Changing an antibody at the edge strand of a STAS/SEC14 domain: questions and answers

The target is a STAS/SEC14 domain-containing protein from Roseivirga, and the sequence here may be only one domain of it. The binder is an antibody Fv, a heavy-chain and a light-chain variable domain, each numbered straight along its own sequence. Everything below, structures and outcomes alike, comes from computation; nothing has been measured in an assay.

Target sequence: MNIEVDFEERLNIVSGRISGELTREIAKHYFTEVGEIAASQSCNRVLTDVRDADINVTQDDMRTLAKELVQIGLSSSYRRAIVLREDVSVYKEWENHCFTAGHKNLRLFVDCDVAKEWLSGH

Starting binder, heavy chain then light chain: VH: EVQLLESGGGLVQPGGSLRLSCAASGFTVRSYYMSWVRQAPGKGLEWVSTIRKGVDLTYDAESVKGRFTISRDNSKNTLYLQMNSLRAEDTAVYYCAKIEKYVTPSGFHYYFDPWGQGTLVTVSS VL: QSALTQPRSVSGSPGQSVTISCTGTRSDVGLFDGVSWYQQHPGKAPKVIIYDVSKRPSGVPDRFSGSKSGNTASLTISGLQAEDEADYYCSALVFRKFLFGGGTKVTVL

The site combines the target's first strand (I3 to F7), the neighbouring R17 to G20, and a helix carrying E33, E36, I37, S40 and Q41. It is rich in acid, with greasy patches at M1, I3, F7 and I37. In the starting model, heavy-chain R30, R52, K53 and K101 pair with target acids, as does light-chain R96. Heavy-chain V55, L57 and F108 and light-chain L93 and F95 supply nonpolar packing. Each round below changes the working design, meaning the best one so far.

Q: Heavy-chain K101 forms a salt bridge with target E4, and F108 packs across N2, I3, E4, R17 and S19 while its backbone bonds to that of M1. Heavy-chain S106 and light-chain V94 make only slight contact. Would one anticipate the heavy-chain K101Y + S106V + F108I and light-chain V94T variant to bind the target less well than the working design?

A: Yes, much weaker binding is predicted, and the working design stays as it is. The model gives no trustworthy placement for the new side chains. One likely factor is the loss of the positive charge facing E4, but four substitutions arrive together and none can be blamed alone.

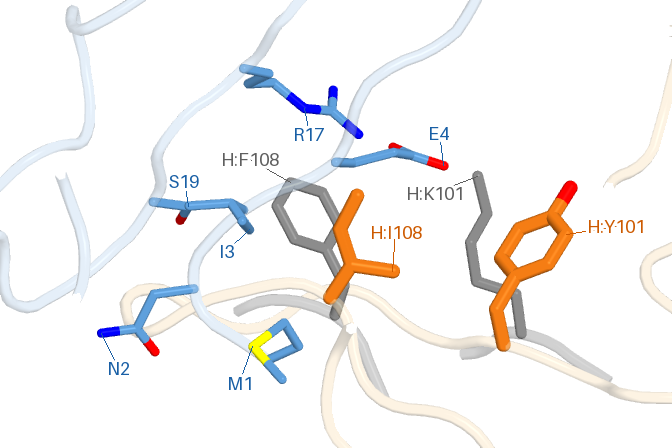
Heavy-chain F108I and K101Y laid onto the earlier pose, with the old side chains gray, the new ones orange, and target residues M1, N2, I3, E4, R17 and S19 blue. In every panel, a dashed line is a polar contact in that particular model; the discussion ignores those that don't recur across predictions.

Q: Light-chain F95 packs on target M1 and H29. Is F95E, made alone, an upgrade?

A: No, it is predicted to be a severe downgrade, so F95 stays. No reliable pose exists from which to read new contacts. The probable reason is that a charged side chain cannot replace the broad nonpolar surface that F95 offers M1.

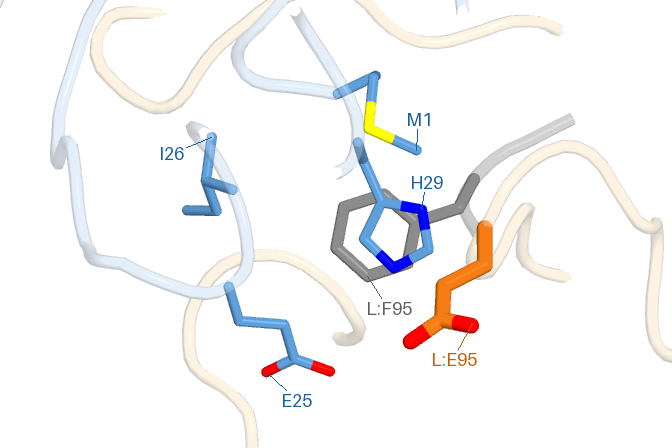
Light-chain F95E laid onto the earlier pose, with target residues M1, E25, I26 and H29.

Q: Light-chain D28 has no lasting contact with the target. With respect to the target, does the D28S variant bind more tightly than the working design?

A: No, predicted binding is essentially unchanged, and D28 is kept. S28 touches nothing steadily either. Elsewhere in the light chain, R26 gains a salt bridge with target E21, and F32 now packs on M1 and N2, yet these gains bring no clear predicted benefit. A position without contacts probably has little to lose.

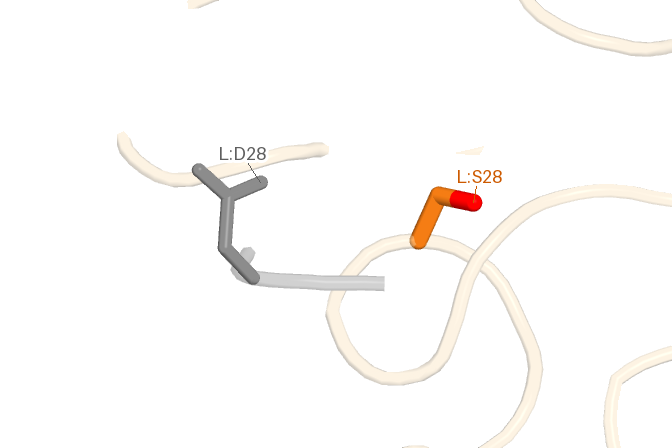
Light-chain D28S, with the old binder laid onto the new pose and no target residue close enough to be drawn.

Q: Light-chain R96 packs on target E33 and forms a salt bridge with E36, while light-chain D33 has no steady contact. What's the verdict on light-chain D33Q + R96N?

A: Unfavourable, with far weaker binding predicted; neither substitution is carried forward. The new side chains have no dependable placement. Asparagine is neutral, so losing the charge that answers E36 is a plausible cause, though the pair is not separated.

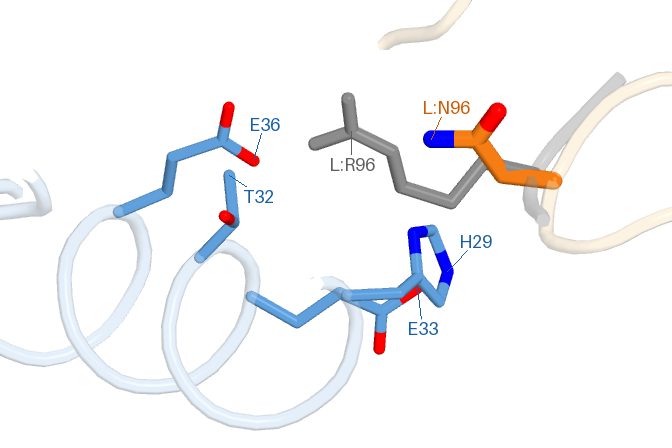
Light-chain R96N, with target residues H29, T32, E33 and E36.

Q: Heavy-chain P105 makes a backbone H-bond to target S19, and light-chain L93 packs on M1. Heavy-chain V103 lies at the fringe near R17, and Y110 near M1 and E4. I'd be much obliged if you could tell me whether heavy-chain V103P + P105K + Y110W with light-chain L93Y improves the affinity of this binder for the target.

A: No, affinity is predicted to hold steady, and all four substitutions are set aside. Y93 still packs on M1, but P103, K105 and W110 have no steady contacts. The backbones of heavy-chain S106 and G107 now bond to S19, while F108 gains packing on M1 and gives up N2, R17 and S19. Gains and losses may roughly cancel.

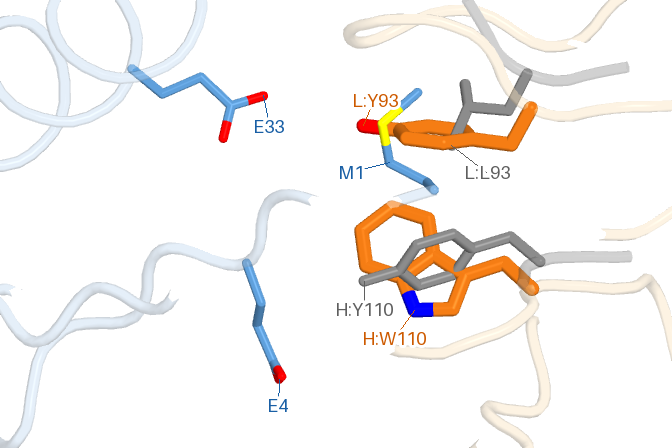
Light-chain L93Y and heavy-chain Y110W, with target residues M1, E4 and E33.

Q: Heavy-chain S106 sits lightly against target N2, S19 and G20, and Y110 lightly against M1 and E4. Would one anticipate the heavy-chain S106D + Y110K variant to bind less well than the working design?

A: No, better binding is predicted, and both substitutions join the working design. K110 forms a salt bridge with E4, while D106 remains in light contact with S19 and G20. F108 also reaches I18, although K101 no longer packs on E4. The new pairing of opposite charges at K110 is the likeliest help, but the two changes are not tested apart.

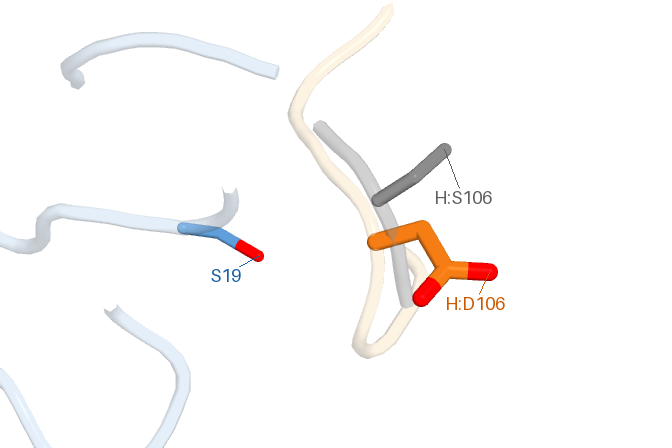
Heavy-chain S106D, with target residue S19.

Q: Heavy-chain P105 bonds through its backbone to target S19. Is P105F, made alone, an upgrade?

A: No, a marked downgrade is predicted, and P105 remains. F105 keeps the backbone H-bond to S19, and heavy-chain Y59 even gains an H-bond to E36; the only listed loss is F108's packing on I18. These contacts do not account for so large a drop.

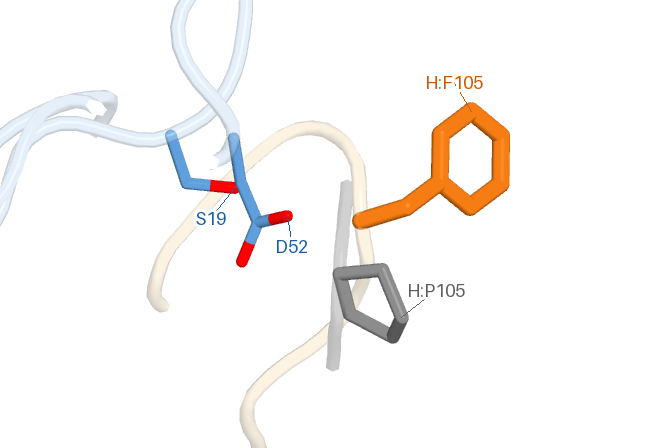
Heavy-chain P105F, with target residues S19 and D52.

Q: Heavy-chain R30 forms a salt bridge with target E9, V103 sits at the fringe near R17, and P105 bonds through its backbone to S19. In the current model light-chain L93 has no steady contact. With respect to the target, does the heavy-chain R30H + V103D + P105K and light-chain L93Y variant bind more tightly than the working design?

A: Yes, tighter binding is predicted, and all four substitutions are carried forward. D103 forms a salt bridge with R17, K105 keeps the backbone H-bond to S19 and packs on D52, and Y93 packs on M1. H30 loses steady contact. Elsewhere, heavy-chain Y59 bonds to E36 and light-chain F95 packs on I3. Matching an acid to R17 probably contributes, but the share of each change is unknown.

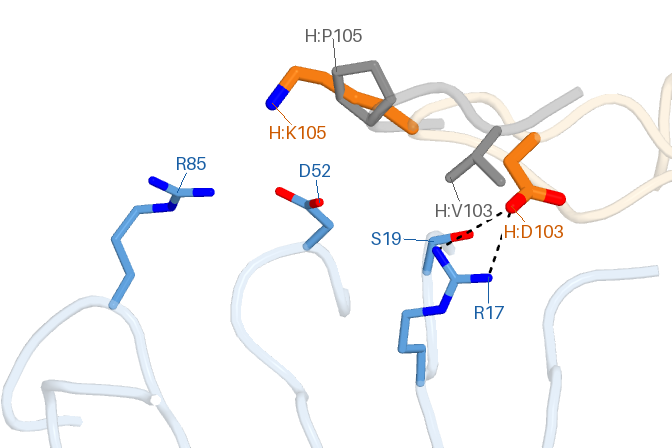
Heavy-chain P105K and V103D, with target residues R17, S19, D52 and R85.

Q: Heavy-chain R52 forms a salt bridge with target E33, an H-bond to the backbone of V5 and packing on I37. Heavy-chain L57 packs on E36, I37 and S40, T104 grazes S19, and light-chain R96 packs on E33 and pairs with E36. What's the verdict on heavy-chain R52K + L57K + T104I with light-chain R96Q?

A: Unfavourable: binding is predicted to be far weaker, and the working design is unchanged. No pose is firm enough to show new contacts. R96Q removes a positive charge and L57K a nonpolar side chain, so either could plausibly hurt, but the round cannot say which does.

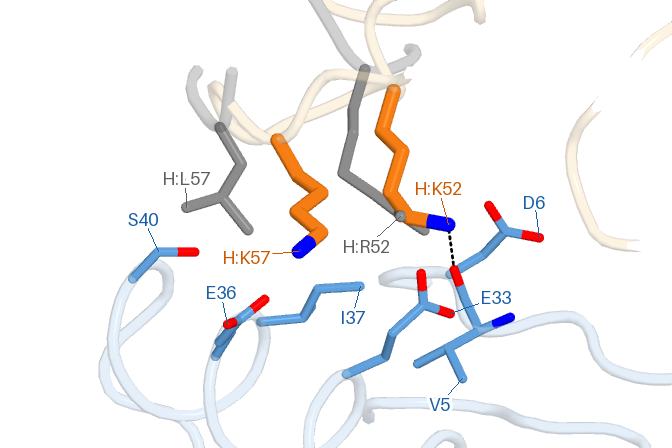
Heavy-chain R52K and L57K, with target residues V5, D6, E33, E36, I37 and S40.

Q: Heavy-chain K101 now forms salt bridges with target E4 and D6, though it also lies near the like-charged R17. I'd be much obliged if you could tell me whether K101L, made alone, improves the affinity of this binder for the target.

A: No, affinity is predicted to drop sharply, and K101 stays. The placement of L101 is not reliable. Leucine carries no charge, so it leaves E4 and D6 without their partner, which is the probable cause.

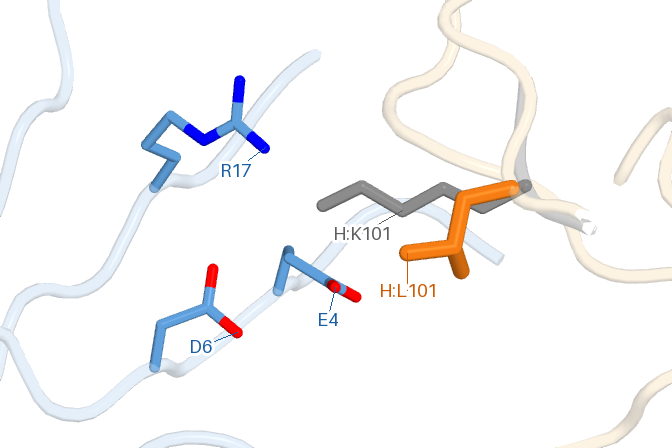
Heavy-chain K101L laid onto the earlier pose, with target residues E4, D6 and R17.

Q: The same heavy-chain K101, with the same salt bridges to target E4 and D6, is now replaced by arginine. Would one anticipate the K101R variant to bind less well than the working design?

A: No, better binding is predicted, and R101 is carried forward. It keeps both salt bridges and adds packing on E4. Heavy-chain Y33 gains an H-bond to E4, while the backbone H-bond from G107 to S19 disappears. Arginine retains the positive charge and is the larger side chain, which probably explains the added packing.

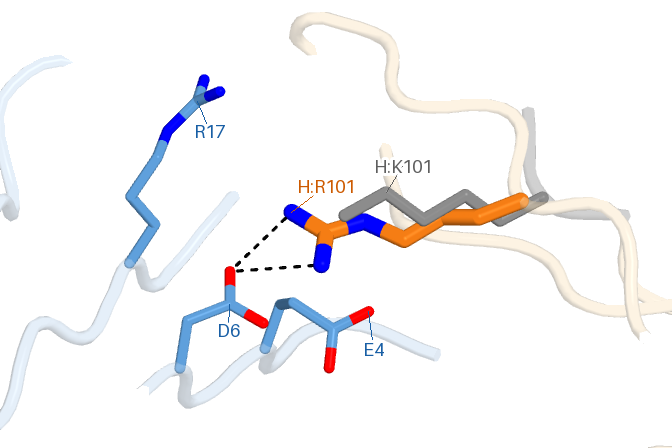
Heavy-chain K101R, with target residues E4, D6 and R17.

Q: Light-chain Y93 packs on target M1. Is Y93E, made alone, an upgrade?

A: Yes, an upgrade is predicted, and E93 enters the working design. E93 still packs on M1, so its own contact does not explain the gain. The changes lie elsewhere: heavy-chain R52 adds a salt bridge with E4, Y33 packs on E4, and light-chain R96 bonds to the backbone of I3. Against that, heavy-chain Y59 loses its H-bond to E36 and K105 its backbone H-bond to S19. How E93 would bring this about is unclear.

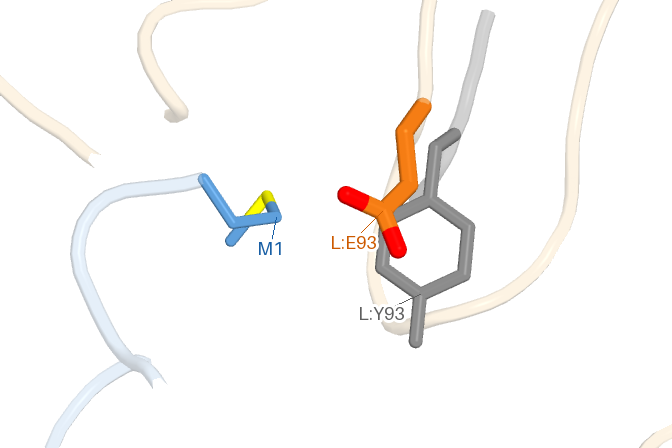
Light-chain Y93E, with target residue M1.

Q: Heavy-chain L57 packs on target E36, I37 and S40, Y59 lies lightly against E33 and E36, and K110 forms a salt bridge with E4. Light-chain V94 grazes M1. With respect to the target, does the heavy-chain L57E + Y59F + K110F and light-chain V94T variant bind more tightly than the working design?

A: No, binding is predicted to be much weaker, and none of the four is kept. The new side chains lack a credible placement. L57E brings negative charge towards E36, and K110F removes the partner of E4; both plausibly hurt, but their effects cannot be separated.

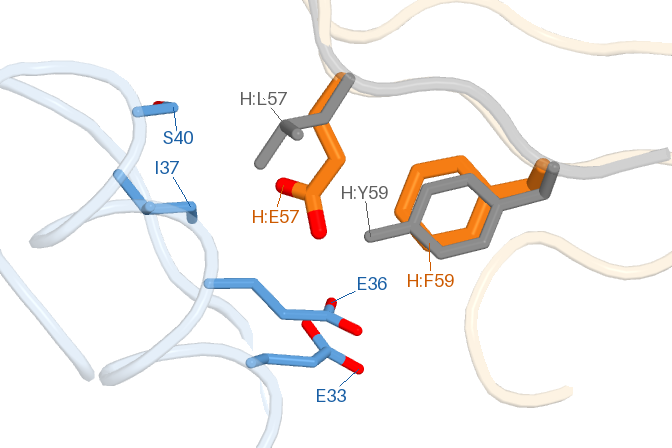
Heavy-chain L57E and Y59F laid onto the earlier pose, with target residues E33, E36, I37 and S40.

Q: Heavy-chain F108 packs on target N2, I3, E4, R17, I18 and S19, and its backbone bonds to that of M1. Light-chain E93 packs on M1. What's the verdict on heavy-chain F108N with light-chain E93W?

A: Unfavourable, with far weaker binding predicted; F108 and E93 stay. N108 keeps the backbone bond to M1 and adds side-chain H-bonds to the backbones of M1 and I3, but its packing shrinks to E4 alone. W93 still packs on M1. Losing the large aromatic surface of F108 is the likely cost, though W93 may share the blame.

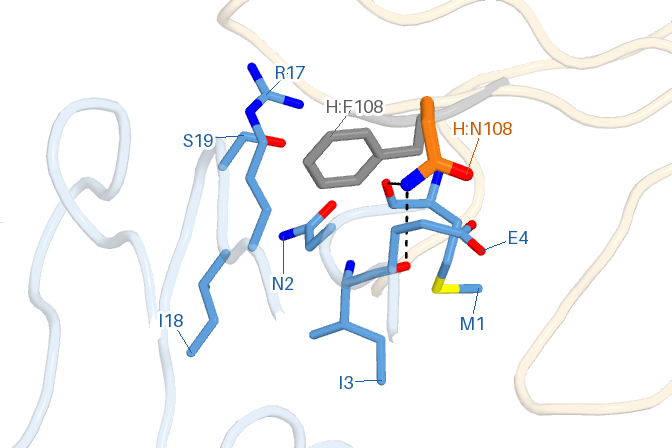
Heavy-chain F108N, with target residues M1, N2, I3, E4, R17, I18 and S19.

The best design overall is therefore the working design after Y93E. It carries heavy-chain R30H, K101R, V103D, P105K, S106D and Y110K with light-chain L93E, and is predicted to bind far better than the starting binder.

Final binder, heavy chain then light chain: VH: EVQLLESGGGLVQPGGSLRLSCAASGFTVHSYYMSWVRQAPGKGLEWVSTIRKGVDLTYDAESVKGRFTISRDNSKNTLYLQMNSLRAEDTAVYYCAKIERYDTKDGFHKYFDPWGQGTLVTVSS VL: QSALTQPRSVSGSPGQSVTISCTGTRSDVGLFDGVSWYQQHPGKAPKVIIYDVSKRPSGVPDRFSGSKSGNTASLTISGLQAEDEADYYCSAEVFRKFLFGGGTKVTVL

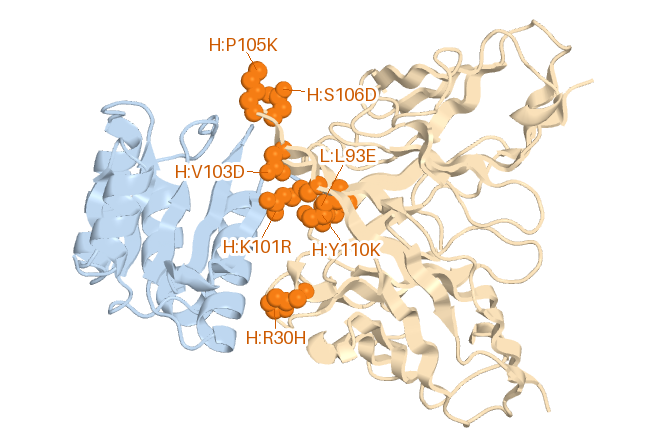
The whole final complex, with the target pale blue, the binder pale orange, and the side chains that differ from the start shown as orange spheres.

What does this target want from a binder? Above all, the predictions favor positive charge against its acids. The clearest case is heavy-chain 101, facing E4 and D6: arginine improves on lysine, and leucine alone is strongly disfavored. Arginine at heavy-chain 52 and light-chain 96 and lysine at heavy-chain 110 fit the same pattern, though their replacements were tested only in combinations. Near R17 the preference may reverse, with aspartate at heavy-chain 103 forming a salt bridge. The predictions also favor nonpolar bulk in a few places. Light-chain 95 wants phenylalanine over glutamate, and heavy-chain 108 and 57 seem to want phenylalanine and leucine, again with the doubt that comes from joint changes. At heavy-chain 105, phenylalanine is best avoided, while lysine is acceptable in company. Light-chain 93 tolerates variety, and glutamate there is favored over tyrosine for reasons the contacts leave open. The predictions advise against neutralizing the basic residues that face the acids, or trimming the aromatic packing around M1 and I3.